Replacements in a nanobody against a Moorena lectin

The target, a lectin from Moorena: MATFKSVSGDDHEHIYGGVDQNGKMWGEGFTVTKGDPGCYTITFNPDKQFREKPGVVASVYVDENNTYSVPNLSVSVSNVSVSSFDCYTTNEDGDLKRAPFTFIAFGEKKK

The starting nanobody, numbered sequentially along its chain: QVQLVESGGGLVQAGGSLRLSCAASGFDFGLYPMAWYRQAPGKQRELVAAINNLGYRFYADFVKGRFTISRGNAKNTVYLQMNSLSVEDTAVYYCATRVKDEGGYPHYYWGQGTQVTVSS

Backbone model:
């Protein structure tokens, strides 16, 4: 993982990974707690926390070996803090549904 | 301390309606999801409906079209409107939430439950 400097000169941290459609998690520096269907909390490890609220992007994804995906699924990021954020996956009607997703969290390192 | 207190259960005839309420305290209610579970005698506790902090909802397949979950953030209360009740809906209904600790890890909290009994 590369460390980057901001315009202020502070180091940055990347935390990235996801949850596949079987519930398997990948990536380092965080844990995923699965809640009710379509609800996930990503908690940063204590040594990977941010100085202030990070930027987070997330996307629903399709496994390249999967010939079917559920169309019109969305992922939303919520409750972003220095220690965690939530992801919600929904269908086109706004109903919570399990879906695979990936994310990147980026921000200035704590300390 | 997180506390969840259910109310609104009771005896109702099949085809009738009940509205359950769950008053929440001890956490910042508007930031956290709420859910209703139920447990009939001799059966496992099962999710009925959930609503997250953004208002997105989940319903179990057996509920479809009959129950509605909602939340009133000004009153720190989550509701379950139950219509077209049948004997199979007889159970203790539990309110639940997941609240993050200071490290950002979520933990489950449960109410004591309210009995719903549907007579034929």
């Amino acid at each position: 993982m590369a460390t980057f400097k901001s315009v202020s000169g502070d180091d940055h941290e990347h935390i990235y990974g996801g949850v596949d459609q079987n519930g398997k998690m990948w990536g380092e520096g965080f844990t995923v707690t699965k809640g009710d269907p379509g609800c996930y909390t990503i908690t940063f490890n204590p040594d990977k926390q941010f100085r202030e609220k990070p930027g987070v992007v997330a996307s629903v994804y399709v496994d390249e070996n999967n010939t079917y995906s559920v169309p019109n699924l969305s992922v939303s990021v919520s409750n972003v803090s220095v220690s965690s954020f939530d992801c919600y996956t929904t269908n086109e009607d706004g109903d919570l549904k399990r879906a695979p997703f990936t994310f990147i969290a980026f921000g200035e390192k704590k300390k | 301390q997180v506390q969840l207190v259910e109310s609104g259960g009771g005896l109702v005839q099949a085809g009738g309606s009940l509205r359950l309420s769950c008053a929440a305290s001890g956490f910042d209610f508007g930031l956290y999801p709420m859910a209703w579970y139920r447990q009939a005698p001799g059966k496992q506790r099962e999710l009925v409906a959930a609503i997250n902090n953004l208002g997105y909802r989940f319903y179990a397949d057996f509920v479809k079209g009959r129950f509605t979950i909602s939340r009133g953030n000004a009153k720190n209360t989550v509701y379950l409107q139950m219509n077209s009740l049948s004997v199979e809906d007889t159970a203790v209904y539990y309110c639940a939430t997941r609240v993050k600790d200071e490290g950002g890890y979520p933990h489950y909290y449960w109410g004591q439950g309210t009995q719903v009994t549907v007579s034929s």

Every structure and binding change here is a computational prediction rather than a measurement.

1. The starting nanobody is our first working design. Its G104, in CDR3, makes a backbone hydrogen bond to target T43. What happens to binding if we introduce G104N? Result: Predicted binding decreases sharply, and the mutant cannot be placed reliably on the lectin. Glycine may allow a bend or a close approach that a side chain prevents. The working design keeps G104.

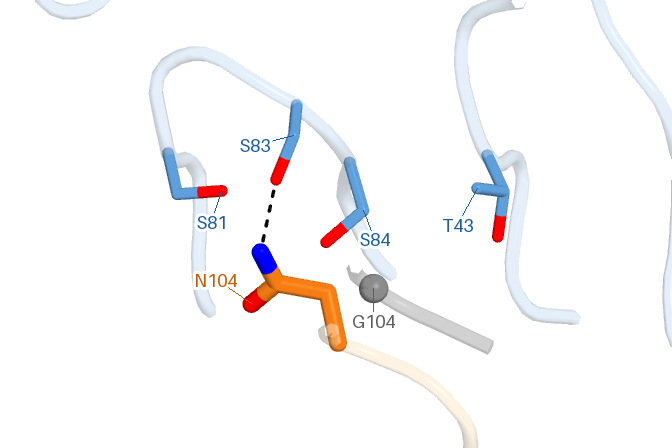
G104N near target T43, S81, S83 and S84, with the old side chain in gray, the new one in orange and target residues in blue. Here and below, any dashes link polar atoms that lie close in one sampled model; the text follows the consensus of the predictions, so the two can differ.

2. Close to G104 and its bond to target T43, the binder's P106 rests against target T33 and T41. Does G104Y+P106R compromise recognition of the target? Result: Yes, predicted recognition is severely compromised, with no dependable bound structure. Two large side chains may not fit where this loop meets the lectin's strands, though their separate effects are unknown. Neither is kept.

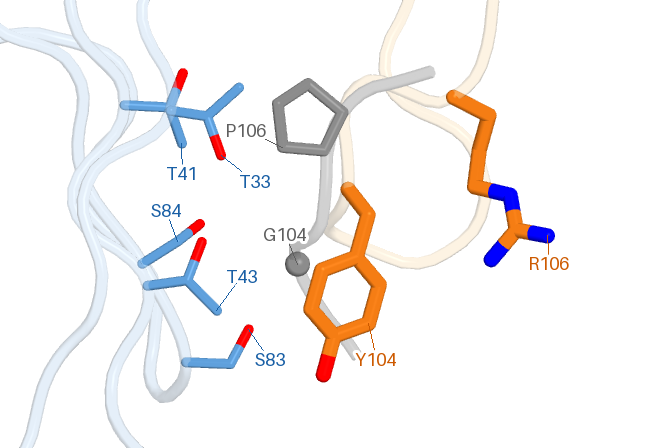
G104Y+P106R beside target T33, T41, T43, S83 and S84.

3. In CDR1, the binder's L31 hydrogen-bonds through its backbone to target N79. Would you expect L31Q to help the binder engage the target? Result: No, modelled engagement seems about the same. Q31 makes the same bond, so the side chain probably matters little in this exchange. The working design retains leucine.

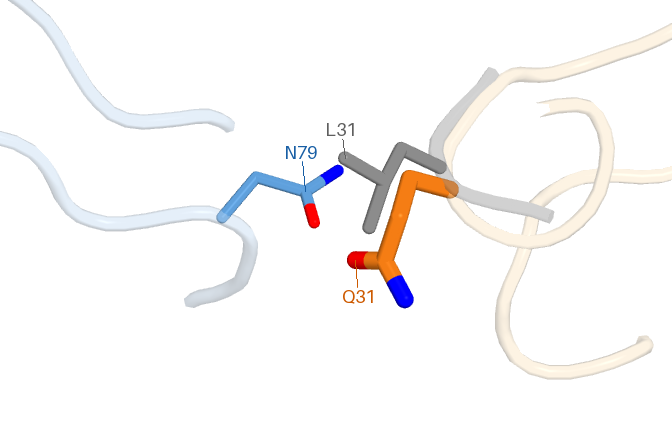
L31Q next to target N79.

4. The binder's R57, in CDR2, shares a backbone-to-backbone hydrogen bond with target L96. What is the expected outcome of R57Y relative to the working design? Result: Binding is predicted to be impaired, and the mutant's position on the lectin is uncertain. Tyrosine has the same backbone groups, so that contact alone does not explain the loss. R57 stays.

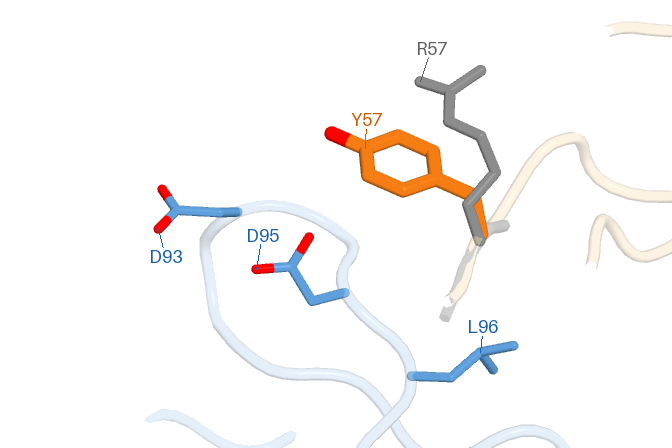
R57Y with target D93, D95 and L96.

5. Two of the binder's CDR2 residues, N52 and L54, lie against target Y88. Which direction does binding move with N52M+L54N? Result: Steeply downward in the prediction, which yields no trustworthy complex. Methionine may crowd the aromatic ring, or asparagine may cover it less well than leucine does. The pair is dropped.

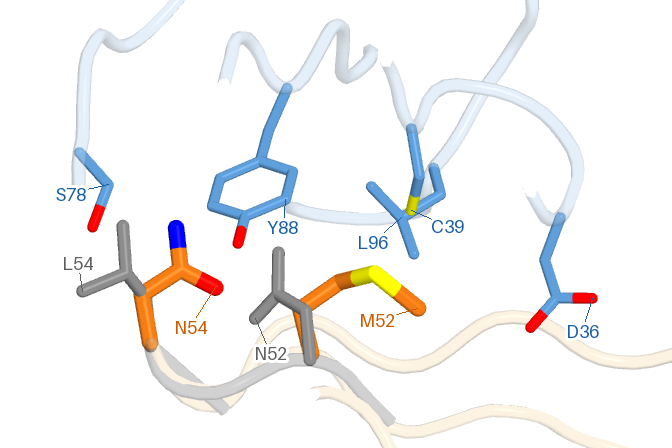
N52M+L54N laid onto the working design's pose, among target D36, C39, S78, Y88 and L96.

6. Between those positions, the binder's N53 hydrogen-bonds to target S78 and Y88 and also leans on the latter. Does N53Q compromise binding relative to the working design? Result: No, predicted binding roughly matches it. The longer amide preserves these contacts, while binder Y56 gains a contact with target G94 and binder L54 loses its contact with target Y88. Those shifts may offset each other. N53 remains.

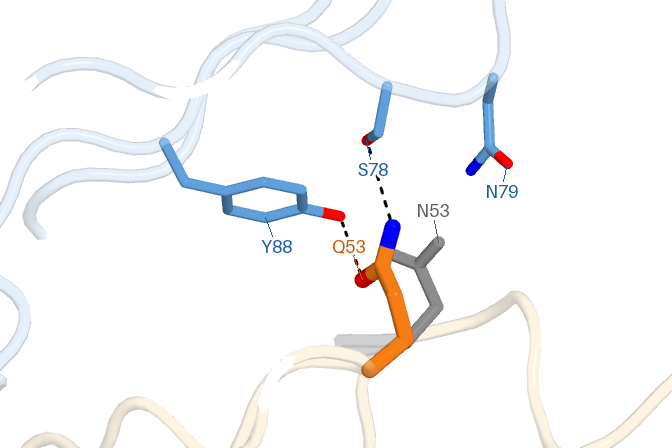
N53Q alongside target S78, N79 and Y88.

7. The binder's Y56, in CDR2, touches target T90 and L96. Its K100, in CDR3, lies against target S84, hydrogen-bonds to it and forms a salt bridge with target D86. What happens to binding with Y56L+K100Y? Result: Computed binding decreases greatly, and no convincing arrangement emerges. Removing the positive charge facing the aspartate is a plausible cause, but losing the ring at position 56 could also contribute. The working design is unchanged.

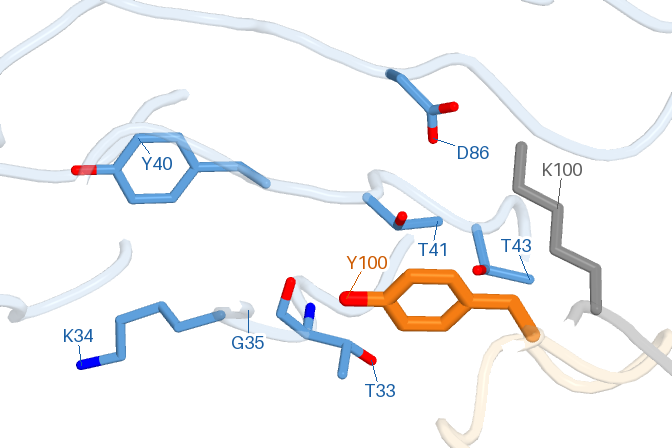
K100Y overlaid on the working design's pose, near target T33, T41, T43 and D86.

8. Return to the binder's N53, the hydrogen-bond partner of target S78 and Y88. Does N53Y compromise recognition? Result: Yes, recognition is predicted to suffer badly, and the bound geometry is unresolved. Since glutamine is tolerated, the site seems to accept a longer amide but not a bulky, rigid ring. Asparagine stays.

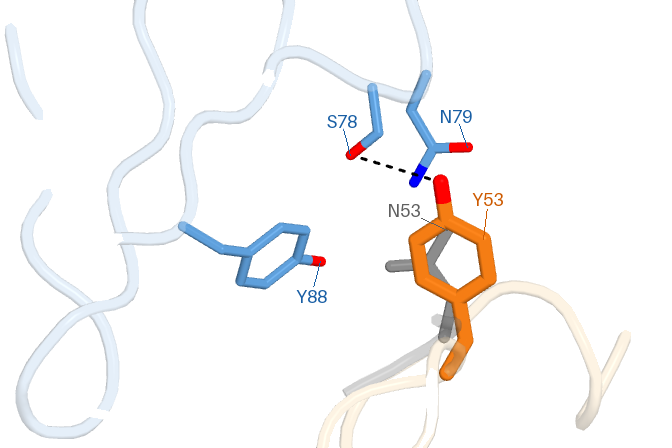
N53Y with target S78, N79 and Y88.

9. The binder's F58, in CDR2, sits against target P37 and L96, while its G104 bonds to target T43. Would you expect F58L+G104Q to help engagement? Result: No, it is expected to hinder engagement greatly, and the mutant has no reliable placement. Losing glycine could be enough, as with G104N, so we learn little about leucine at position 58. Both replacements are discarded.

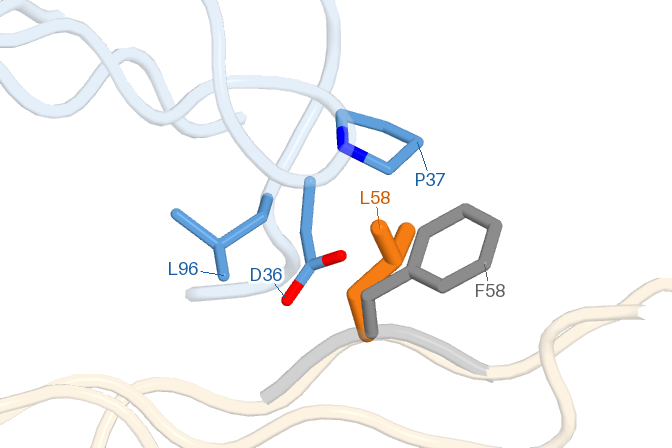
F58L laid onto the working design's pose, beside target D36, P37 and L96.

10. In the binder's CDR3, R98 contacts target G35 and Y105 contacts target T43. How should R98Y+Y105S compare with the working design? Result: Predicted binding is heavily impaired, without a credible structure to inspect. Serine may be too small to cover the threonine, or tyrosine may fit poorly at position 98; this mutant cannot tell us which. Neither is adopted.

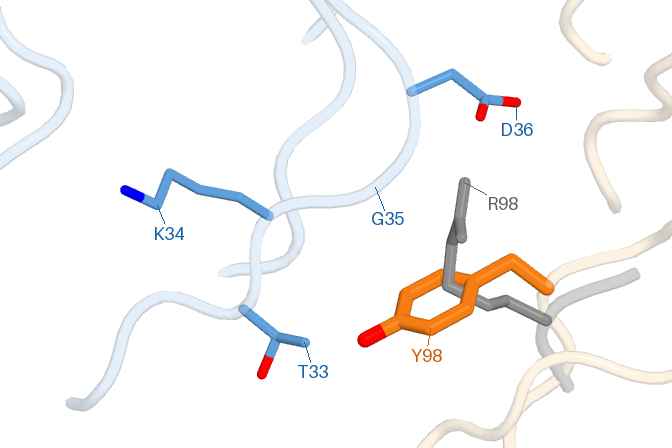
R98Y facing target T33, K34, G35 and D36.

11. Recall that the binder's L31 backbone bonds to target N79, and its Y56 meets target T90 and L96. Which direction does binding move with L31H+Y56L? Result: Downward, by prediction, and the docking is uncertain. Both mutants containing Y56L lose ground, which suggests that the tyrosine is useful, although neither tests that replacement alone. The working design stands.

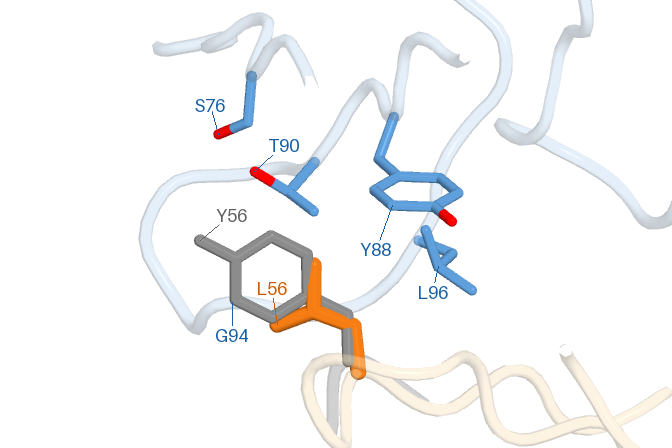
Y56L among target S76, Y88, T90, G94 and L96.

12. The binder's F58 touches target P37 and L96, and its R98 touches target G35. Does F58Y+R98W compromise binding relative to the working design? Result: No, it is a large predicted improvement, and this mutant becomes the working design. Y58 keeps the same partners, while W98 spreads over target T33, K34, G35, C39, Y40 and T41. A glycine leaves a strand's surface open, which may suit the broad, flat indole. The contacts point toward tryptophan, but the two replacements are not tested apart.

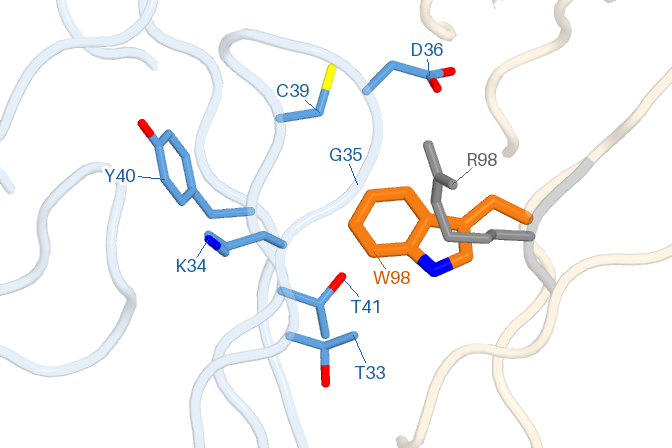
R98W with target T33, K34, G35, D36, C39, Y40 and T41.

13. Back in CDR2, the binder's N52 rests on target Y88. Suppose we introduce N52T: what happens to binding? Result: Predicted binding increases, and T52 joins the working design. It touches both Y88 and L96 of the target, while binder Y56 gains contact with target Y88 and S76, including a hydrogen bond to the serine. The compact, branched threonine probably fills this space better and may help settle the nearby binder tyrosine.

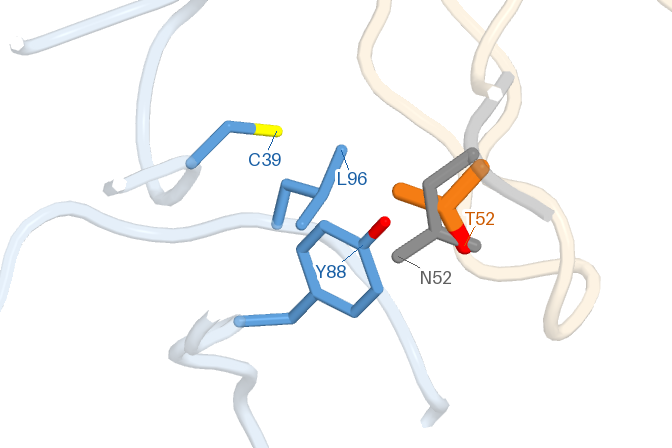
N52T near target C39, Y88 and L96.

14. The binder's Y58 lies against target P37 and L96, and its Y108, in CDR3, now hydrogen-bonds to the backbone and side chain of target D36. Does Y58V+Y108K compromise recognition? Result: No, modelled recognition improves, and both replacements are carried forward. V58 keeps both partners, but K108 only grazes target D36. Binder L47 and Y56 lose their packing against target D36 and S76 respectively, and binder R57 loses a backbone bond to target G94. These contacts do not explain the gain, though lysine near an acidic residue might supply some attraction.

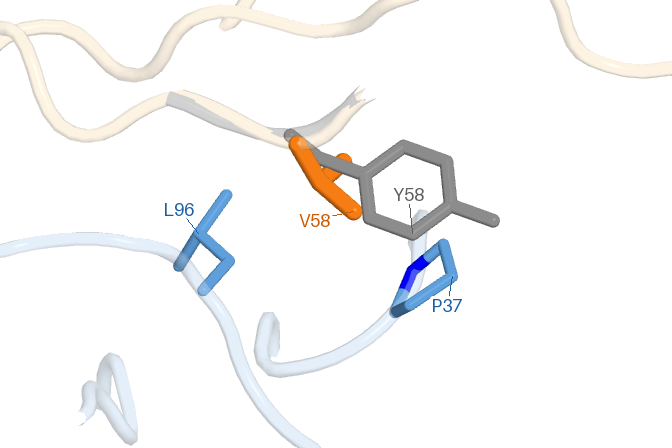
Y58V beside target P37 and L96.

15. The binder's P106 still sits on target T33 and T41. Would you expect P106L to help engagement? Result: No, it is predicted to hinder engagement severely. Leucine reaches the same threonines, and binder K100 even adds a hydrogen bond to the backbone of target N79, so the contacts leave the loss unexplained. Proline's restricted backbone may hold CDR3 in a useful shape. P106 is retained.

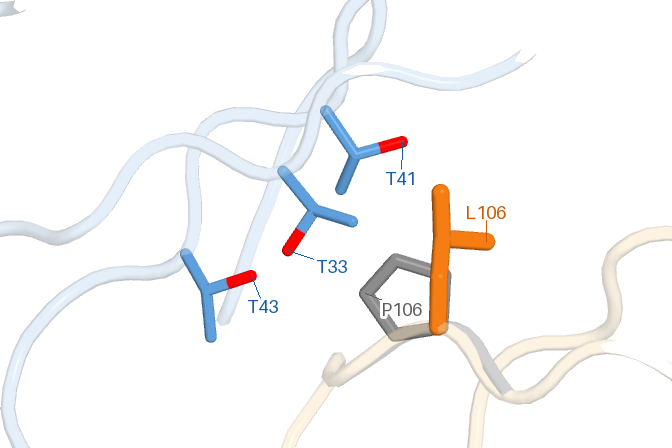
P106L with target T33, T41 and T43.

16. The binder's L54 leans on target Y88, while its K108 just brushes target D36. What outcome do you expect from L54Q+K108M? Result: Computed binding is far weaker than the working design's, and the complex cannot be modelled with confidence. As in the earlier L54N pairing, a polar amide replaces leucine beside the target's ring, but the lost charge at position 108 may matter too. Both are set aside.

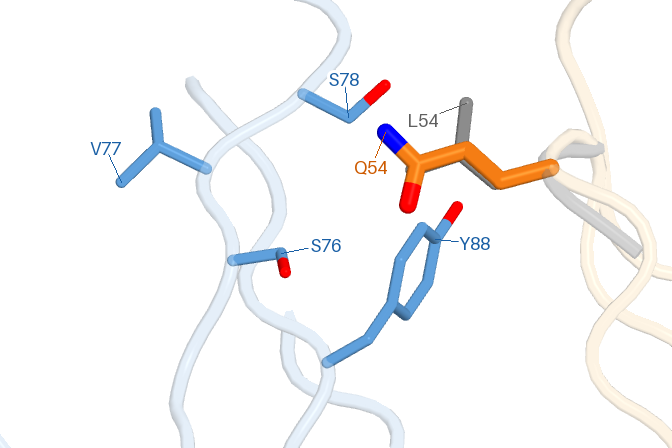
L54Q overlaid on the working design's pose, near target S76, V77, S78 and Y88.

17. In the current working design, W98 rests mainly on target G35, and Y105 on target T43. Which direction does binding move with W98K+Y105Q? Result: Far downward in the prediction, with no well-defined bound position. Two aromatic faces give way to flexible polar chains, which probably cover the strands less well, though either replacement could dominate. The aromatic residues stay.

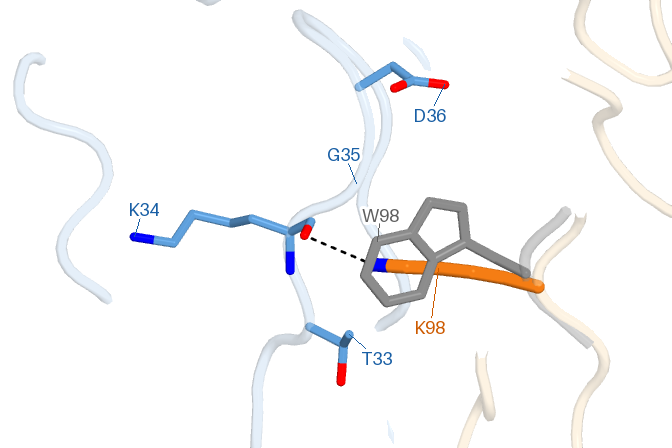
W98K alongside target T33, K34, G35 and D36.

18. Consider the binder's W98, over target G35, together with its P106, on target T33 and T41. Does W98Q+P106L compromise binding relative to the working design? Result: Yes, predicted binding falls greatly. Q98 only skims target T33, K34, G35 and D36, while L106 keeps proline's partners. Thinner packing may hurt, but P106L alone already produces a large drop, so glutamine's share is unknown. Neither is carried forward.

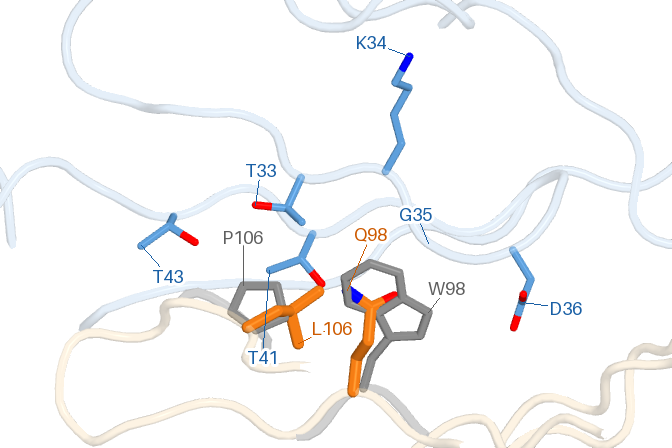
W98Q+P106L near target T33, K34, G35, D36, T41 and T43.

19. The binder's T52 contacts target Y88 and L96, and its K100 makes a hydrogen bond to target S84 and a salt bridge with target D86. What happens to binding with T52V+K100V? Result: Predicted binding decreases sharply. V52 keeps the same neighbors, but V100 makes only glancing contact with target T41, S84 and D86, while binder G104 gains a backbone bond to target S83. Losing lysine's polar interactions is the likelier cause, although the missing threonine hydroxyl cannot be excluded. The working design stays as it is.

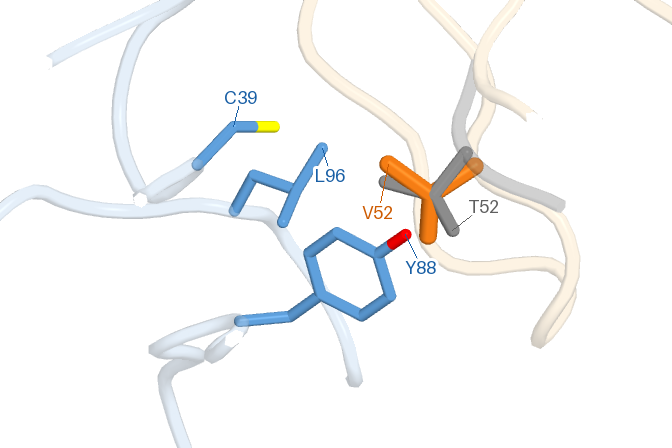
T52V with target C39, Y88 and L96.

The best design overall carries N52T+F58V+R98W+Y108K. It is predicted to bind far better than the start, and its interface is modelled with confidence.

Its sequence: QVQLVESGGGLVQAGGSLRLSCAASGFDFGLYPMAWYRQAPGKQRELVAAITNLGYRVYADFVKGRFTISRGNAKNTVYLQMNSLSVEDTAVYYCATWVKDEGGYPHKYWGQGTQVTVSS

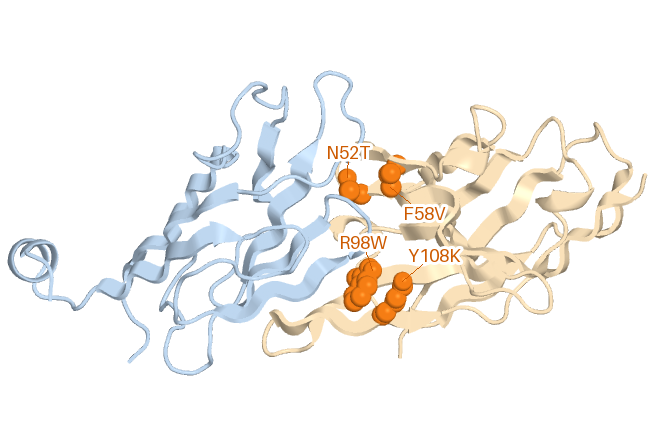
The whole final complex, with the target in pale blue, the binder in pale orange and the side chains that differ from the start as orange spheres.

What, then, does this lectin want from a binder? Around target Y88 and L96, the predictions favor a closely fitted CDR2: threonine at 52, an amide at 53 to bond with target S78 and Y88, and arginine over tyrosine at 57. Paired replacements also suggest keeping leucine at 54 and tyrosine at 56. Binder position 58 meets target P37 and L96 without needing a ring. Nearby, framework Y37 of the binder hydrogen-bonds to target D36, and lysine is acceptable at binder position 108.

Along the target's strands, the predictions favor a CDR3 with tryptophan at 98 over target G35, lysine at 100 facing target S84 and D86, and tyrosine at 105 against target T43, all inferred from paired replacements. Single replacements support glycine at 104 and proline at 106, probably for the loop's shape. The predictions argue against replacing those two residues, putting a bulky ring at 53, making 54 polar or removing the charge at 100.